# Side-chain swaps in a minibinder against ribosomal protein bS16

The target is small ribosomal subunit protein bS16 from the Patescibacteria group.

Target sequence: MLAIKLSRKGKKNQPFFRVIILEKTKDPWGDFLEDLGLVDPLHKKISLKVERIKYWLSQGAQPTPTVHNLLVNQKVIEAPKMRVSKKHKETKKEEVKPTEKKKEA

Starting binder sequence: GGEEEEEEVVDFEELSIEQLVDQLDNLVNYFRNEGGMSEEDAIANVRYFLIIVPDYSDEEADEVISYLRAYRAQ

Modelled complex:
Amino acid sequence: MLAIKLSRKGKKNQPFFRVIILEKTKDPWGDFLEDLGLVDPLHKKISLKVERIKYWLSQGAQPTPTVHNLLVNQKVIEAPKMRVSKKHKETKKEEVKPTEKKKEA
Amino acid sequence: GGEEEEEEVVDFEELSIEQLVDQLDNLVNYFRNEGGMSEEDAIANVRYFLIIVPDYSDEEADEVISYLRAYRAQ
């Protein structure tokens, strides 16, 4: 299964992001298959290998919602955008409440 | 768990608001310290990042930026 994901690259205080294609198991290499682009937020540079991205999409690669929206914004693909942001301040307590299993004794 | 090292996969949809704000606080500090930006310019650049990379809507970005501003004010 092929996925296109963002990878945080660089030092702790110097965030770069790379768009990479990898296998979900990643076993044969233990690493990503190909570098598909770079995002440098300090210099406001987004560099995408459009033809390589389109190739991997045609091969069935699945971008994460973040990558999907990035590709739409950069006009690499035309598709509806996906919601990426989560409801903030909160945790998924409802899921936790049922799994607590402890009724109040 | 998962793969981590210098290249770690980042799923913005998986971050809590605390984790997200912490990442953005680091970005603001980086833009100010290394980029020489004012506080407002750095925050604007973070907002741009939110729209371009994880592709937040204006509403989503504004909400996150309000948390970031409150975080930095303390």
């Amino acid at each position: 299964m092929l996925a296109i994901k963002l990878s945080r690259k660089g030092k702790k205080n110097q965030p770069f992001f790379r768009v990479i294609i990898l296998e979900k198991t990643k076993d044969p290499w233990g690493d990503f298959l190909e570098d598909l682009g770079l995002v440098d937020p300090l210099h406001k540079k987004i560099s995408l290998k459009v033809e390589r991205i389109k190739y991997w999409l045609s091969q069935g690669a699945q971008p994460t919602p973040t990558v999907h929206n990035l590709l739409v914004n950069q006009k690499v693909i035309e598709a509806p955008k996906m919601r990426v942001s989560k409801k903030h301040k909160e945790t998924k307590k409802e899921e936790v409440k049922p799994t607590e299993k402890k009724k109040e004794a | 768990g998962g793969e981590e090292e210098e290249e770690e996969v980042v799923d913005f949809e998986e971050l809590s608001i605390e984790q997200l704000v912490d990442q953005l606080d680091n970005l603001v500090n980086y833009f100010r310290n290394e980029g020489g930006m004012s506080e407002e310019d750095a925050i604007a650049n973070v907002r741009y990042f939110l729209i371009i990379v994880p592709d937040y809507s204006d509403e989503e970005a504004d909400e996150v930026i309000s948390y970031l501003r409150a975080y930095r004010a303390q």

All structures and binding outcomes here are computational estimates, and none has been measured.

## 1. V53T/E60D

The first design alters binder Val53 in helix 2 and Glu60 in helix 3, whose contacts are unknown because the starting binder cannot be placed reliably. With V53T/E60D in place, predicted binding is about the same. The placement stays uncertain, and the starting sequence remains the parent.

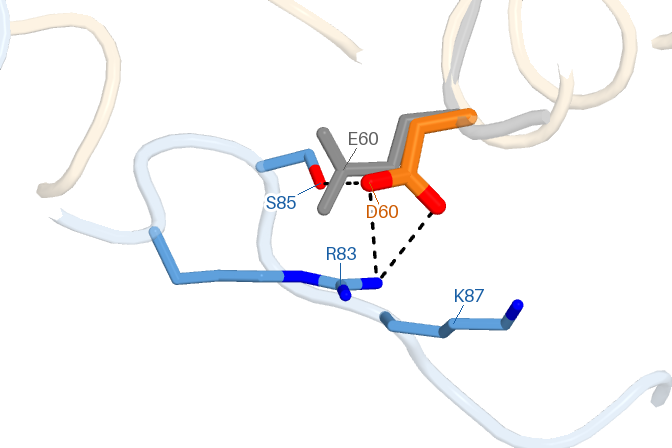
E60D near target Arg83, Ser85 and Lys87, with the old binder laid onto the new pose (old side chain gray, new orange, target residues blue). These views use one predicted model apiece and draw its polar contacts as dashes; the text counts only contacts that most of the models share.

## 2. E8Y/N26A

Binder Glu8 in the strand and Asn26 in helix 1 likewise have no assignable partners. Introducing E8Y/N26A improves predicted binding, and this design becomes the parent. Tyr8 pairs its backbone with target Arg8 and rests against that residue, while Ala26 meets target Pro15. Either contact could help settle the binder.

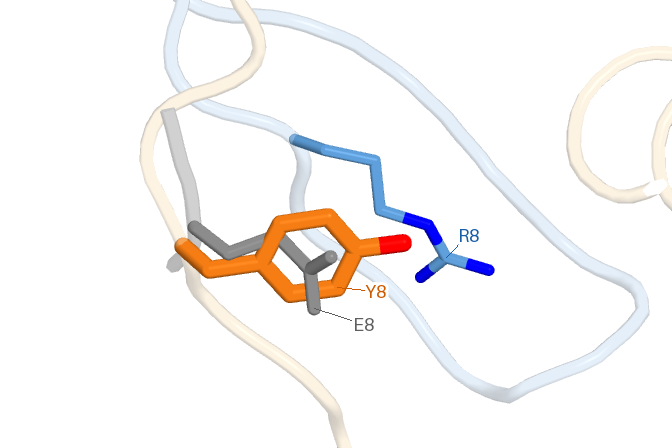
E8Y beside target Arg8.

## 3. E4R/E60Q

Binder Glu4 grazes target Lys11 and Lys12, and Glu60 lies against target Ser85. Modelling suggests that E4R/E60Q hardly affects recognition, so the parent stays. Arg4 finds no lasting partner, and Gln60 makes only faint contacts. New salt bridges to target Lys9 and Arg18 may offset losses at target Asn73 and Ser85.

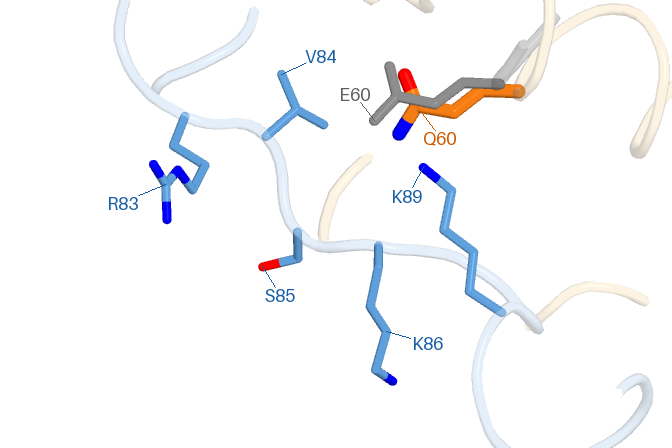
E60Q near target Val84, Ser85 and Lys86.

## 4. V10I/P54V

Binder Val10 pairs its backbone with target Leu6 and sits among target Leu6, Arg8 and Phe17. Pro54, in helix 2, touches target Val84 and hydrogen-bonds through its backbone to target Asn69. Relative to the parent, V10I/P54V is predicted to favor complex formation strongly, and both swaps are kept.

Ile10 retains the same partners and may fill their largely nonpolar site more fully. Val54 makes little contact, but binder Val53 now reaches target Val39 and binder Asp55 bonds to Asn69, so removing proline may let its neighbors adjust. Neither swap can be credited alone.

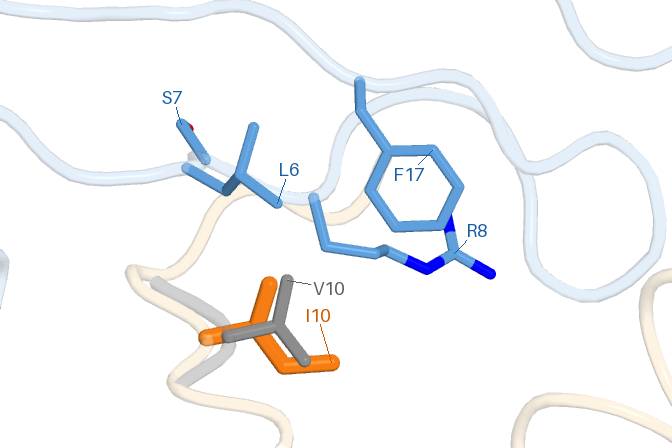
V10I among target Leu6, Ser7, Arg8 and Phe17.

## 5. Y8A/D11N

Binder Tyr8 lies along target Arg8, and loop residue Asp11 forms a salt bridge with target Lys5. With Y8A/D11N, the modelled grip is weaker, and the parent stands. Ala8 preserves the backbone pairing without the packing, and Asn11 loses the salt bridge. Binder Glu6 also loses contacts, so the cost may have several sources.

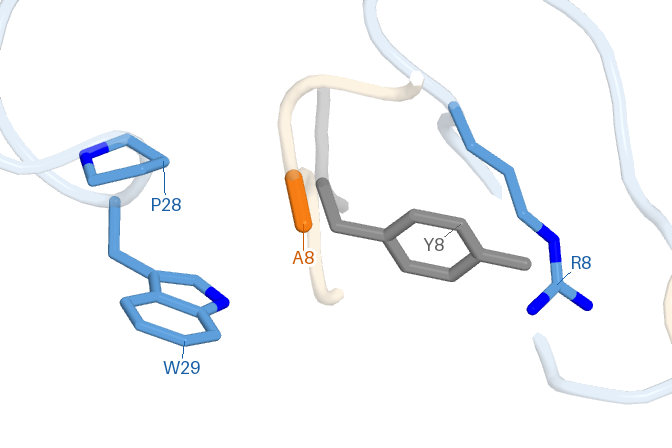
Y8A with target Arg8, Pro28 and Trp29.

## 6. E6D/Y56F

Binder loop residue Glu6 forms a salt bridge with target Arg8, touches target Lys12 and pairs its backbone with target Gly10. Tyr56 brushes target His88. The sequence containing E6D/Y56F is expected to bind more loosely and is dropped. Asp6 scarcely reaches Arg8, and the Gly10 pairing passes to binder Glu5. Aspartate may be too short, although Y56F could also contribute.

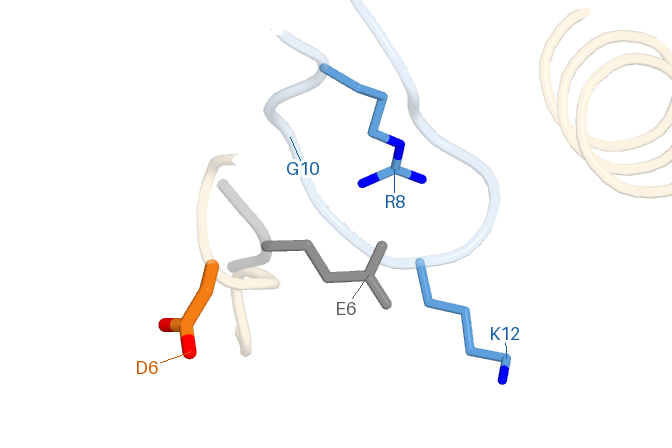
E6D near target Arg8, Gly10 and Lys12.

## 7. E6L

Binder Glu6, salt-bridged to target Arg8, now changes alone. With E6L in place, the binder is predicted to bind better and becomes the parent. Leu6 gives up the bridge but keeps the packing with target Arg8 and Lys12 and the backbone bond to Gly10. Covering the aliphatic stems of these basic residues apparently matters more here than pairing charges.

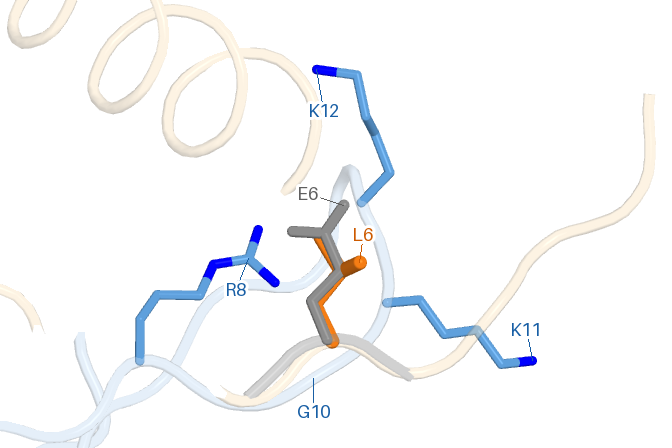
E6L beside target Arg8, Gly10, Lys11 and Lys12.

## 8. E3K/Y8W

Binder Glu3 rests against target Lys11, and Tyr8 pairs with target Arg8. Introducing E3K/Y8W brings a steep decline in predicted binding, and neither swap is kept. The binder can no longer be placed reliably, so contacts offer no explanation. Lysine may repel the basic target loop, or tryptophan may be too bulky.

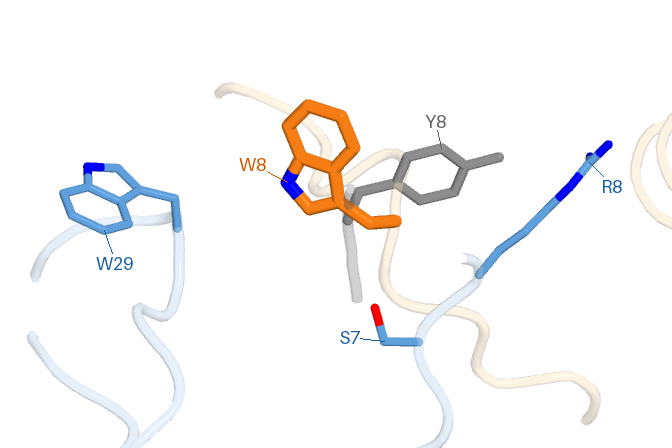
Y8W with target Ser7, Arg8 and Trp29.

## 9. L27N/F31Y

In binder helix 1, Leu27 covers target Pro15 and Pro41, while Phe31 covers target Pro41 and Leu42. Modelling suggests that L27N/F31Y greatly hinders recognition, so the parent stays. Asn27 loses Pro41, whereas Tyr31 keeps both partners and adds Pro15. Added polarity probably suits this hydrophobic patch poorly, though each swap's share is unknown.

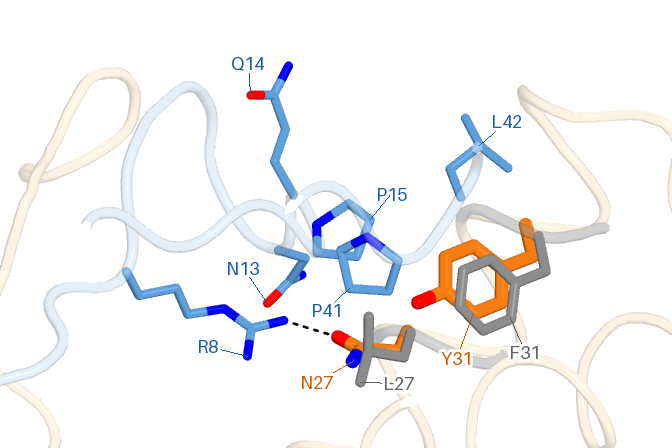
L27N/F31Y around target Pro15, Pro41 and Leu42.

## 10. Y56F

Binder loop residue Tyr56 has no persistent target partner in this parent. Y56F is computed to disfavor complex formation and is set aside. Phe56 also lacks a partner, but neighboring Asp55 loses its hydrogen bond to target Asn73 and its packing with target Lys81. The hydroxyl may therefore help indirectly, by positioning the loop.

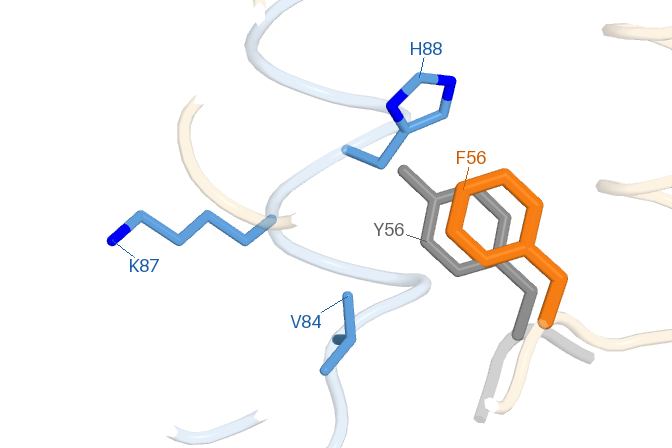
Y56F near target Val84, Lys87 and His88.

## 11. V46A/I52V

In binder helix 2, Val46 has no stable target contact, and Ile52 skims target Ile46, Leu70 and Asn73. With V46A/I52V, the modelled grip improves, giving a new parent. Neither smaller residue adds contacts. However, binder Asn45 now hydrogen-bonds to target Lys44, and binder Tyr56 meets target Val84 and Ser85, suggesting that the helix seats differently.

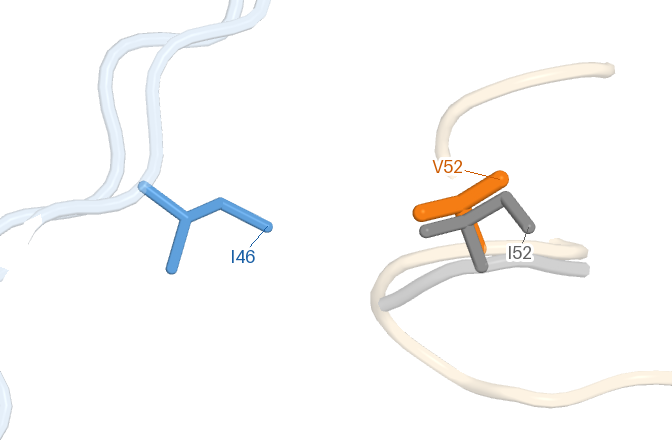
I52V beside target Ile46.

## 12. L6E/A26S

Binder Leu6 touches target Lys12 and pairs with target Gly10, while Ala26 sits against target Pro15. The sequence containing L6E/A26S is predicted to bind far more loosely and is discarded. Glu6 regains its bridge to target Arg8 and Ser26 bonds to the Lys12 backbone, but binder Asn29 loses its hydrogen bond to target Asn13. Given design 7, losing leucine probably explains part of the drop.

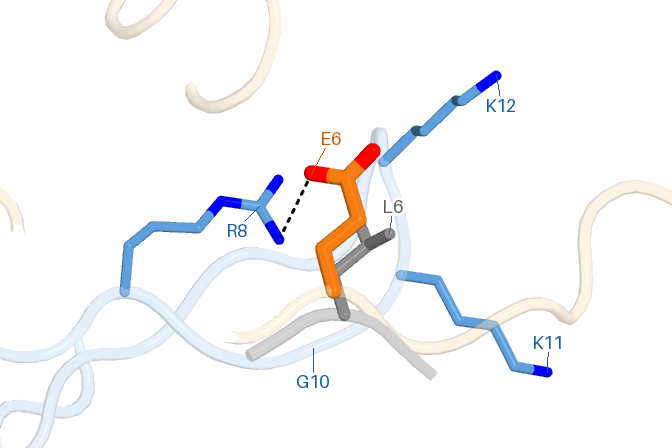
L6E with target Arg8, Gly10, Lys11 and Lys12.

## 13. N29M/F49L

Binder Asn29 in helix 1 hydrogen-bonds to target Asn13, and Phe49 in helix 2 spans target Phe17 and Pro41. With N29M/F49L in place, predicted binding is much worse, and the parent is retained. Met29 has no lasting partner, and Leu49 reaches only Pro41. Losing either the amide's bond or the ring's reach could be responsible.

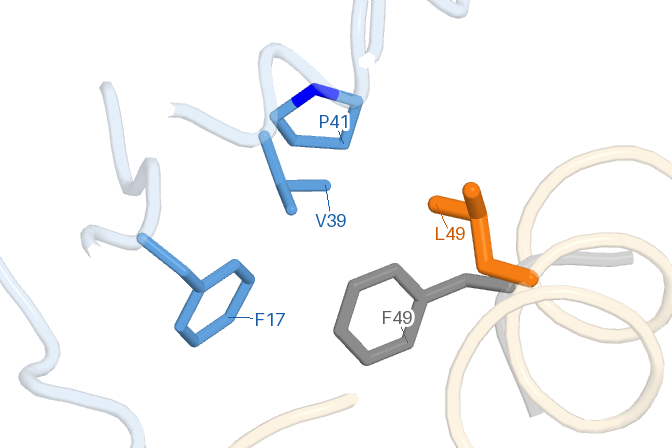
F49L near target Phe17, Val39 and Pro41.

## 14. E18N/N45E

Binder Glu18 in helix 1 has no regular partner, while Asn45 in helix 2 hydrogen-bonds to target Lys44. Introducing E18N/N45E gives no clear shift in computed binding, and the parent stays. Glu45 forms a salt bridge with Lys44, which may be worth little more than the hydrogen bond once competition from water is considered.

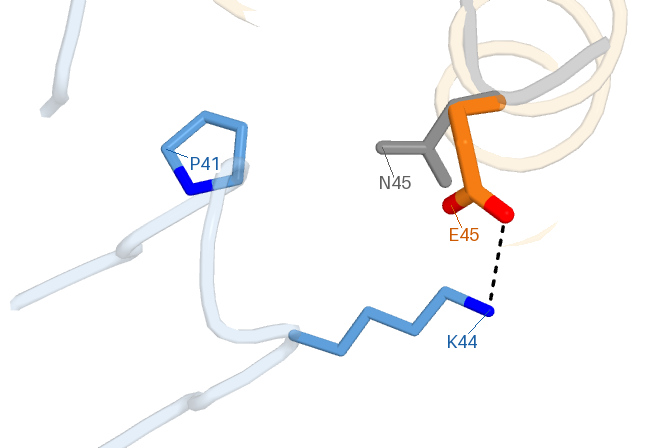
N45E beside target Pro41 and Lys44.

## 15. V9E/A26Q

Binder Val9 in the strand touches target Lys5, and Ala26 touches target Pro15. Modelling suggests that V9E/A26Q leaves recognition much as it is, so neither swap is adopted. Glu9 adds a salt bridge to Lys5, and Gln26 hydrogen-bonds to target Arg8 and Asn13. These bonds may only repay the cost of stripping water from polar groups.

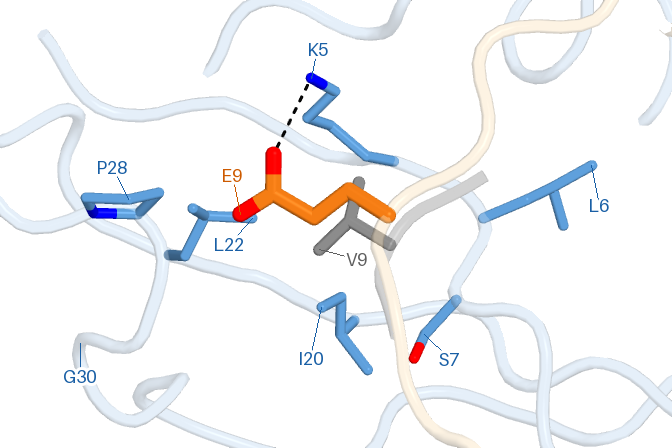
V9E among target Lys5, Ile20 and Leu22.

## 16. E4D/F12V

Binder Glu4 grazes target Lys11, and loop residue Phe12 lies against target Leu6 and Phe17. Relative to the parent, E4D/F12V is predicted to disfavor complex formation sharply and is dropped. No dependable arrangement of the complex remains. Loss of the ring's hydrophobic contact seems the likelier cause, but F12V is not tested alone.

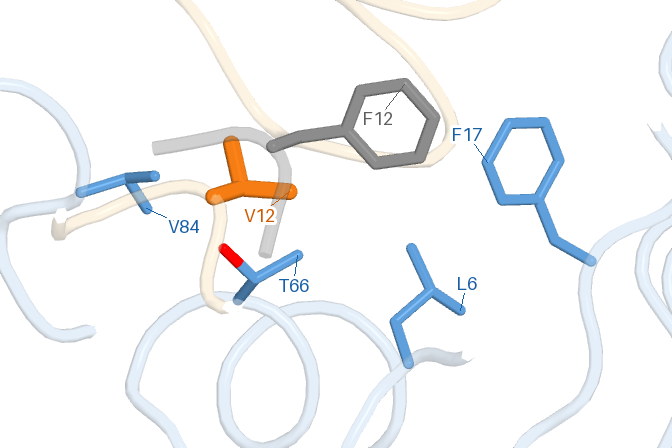
F12V with target Leu6, Phe17, Thr66 and Val84.

## 17. A26M/N45S

Binder Ala26 contacts target Pro15, and Asn45 bonds to target Lys44. With A26M/N45S, the expected grip is about the same, and the parent stands. Met26 keeps Pro15 and adds target Lys12, while Ser45 hardly reaches Lys44. Both positions may be tolerant, or a gain and a loss may cancel.

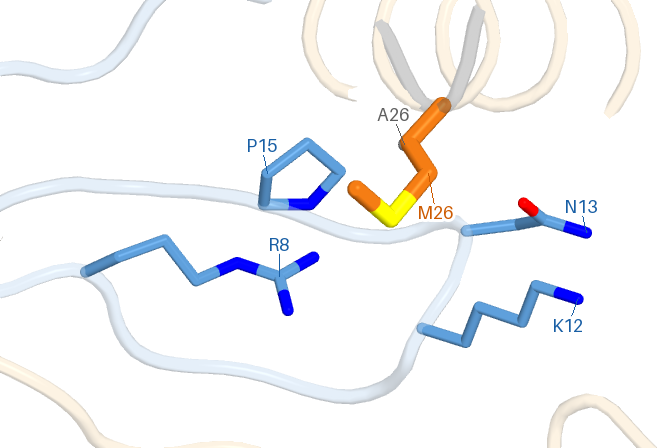
A26M near target Arg8, Lys12, Asn13 and Pro15.

## 18. Q23V/E63R

Binder Gln23 in helix 1 brushes target Arg8 and Phe17, and Glu63 in helix 3 has no consistent partner. The sequence containing Q23V/E63R is predicted to bind about as tightly and is not carried forward. Val23 only skims Phe17, as Arg63 does target His88, suggesting that both positions are peripheral.

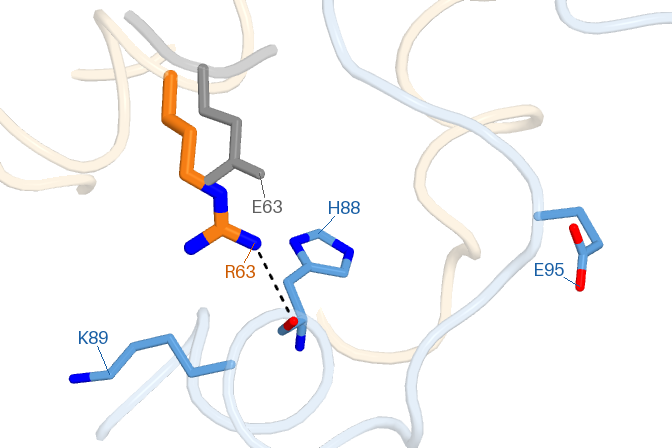
E63R near target His88, Lys89 and Glu95.

## 19. E3Q/V52H

Binder Glu3 lightly contacts target Lys11, as Val52 does target Leu70 and Asn73. With E3Q/V52H in place, predicted binding is essentially unchanged, and the parent stays. Gln3 still grazes Lys11 and His52 grazes Asn73, contacts probably too slight to matter.

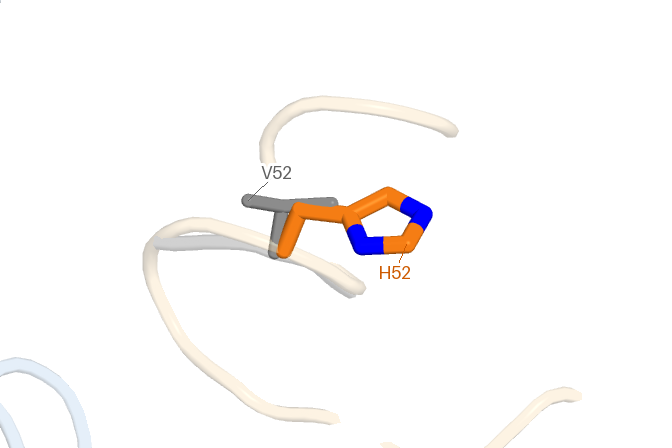
V52H, with no target residue close enough to be drawn.

## What the predictions favor

The best design overall is design 11, which carries E6L/E8Y/V10I/N26A/V46A/I52V/P54V. It has a confidently modelled interface and is predicted to bind far better than the start.

Final binder sequence: GGEEELEYVIDFEELSIEQLVDQLDALVNYFRNEGGMSEEDAIANARYFLIVVVDYSDEEADEVISYLRAYRAQ

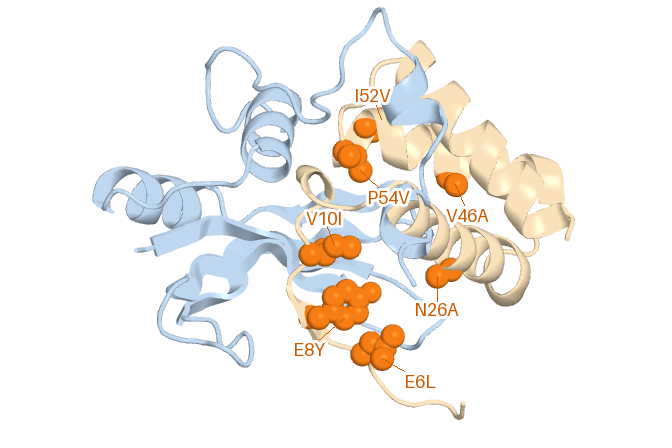
The final complex, with the target pale blue, the binder pale orange and side chains that differ from the start as orange spheres.

The predictions favor an extended binder segment whose positions 6, 8 and 10 pair with the backbone of target Gly10, Arg8 and Leu6. Leucine, tyrosine and isoleucine are the favored side chains there, although only leucine's benefit is isolated. Beside them, binder Asp11 offers a negative charge to target Lys5.

They also favor broad hydrophobic cover, with binder Phe12 and Phe49 around target Phe17, and binder Leu27, Tyr30 and Phe31 over the patch formed by target Pro15, Pro41 and Leu42. Polar contacts complete the interface: binder Asn29 meets target Asn13, and binder Asp55 meets target Asn69, Asn73 and Lys81. Tyrosine is preferred to phenylalanine at binder position 56, and smaller residues at 46 and 52 help as a pair.

The changes to avoid, mostly inferred from paired swaps, are shrinking the binder's aromatic residues at 8, 12 and 49, adding polarity at 27 and 31, and combining Lys3 with Trp8. Extra salt bridges and hydrogen bonds bring no dependable predicted gain. Even on this basic target, nonpolar packing around paired backbones appears to count for more.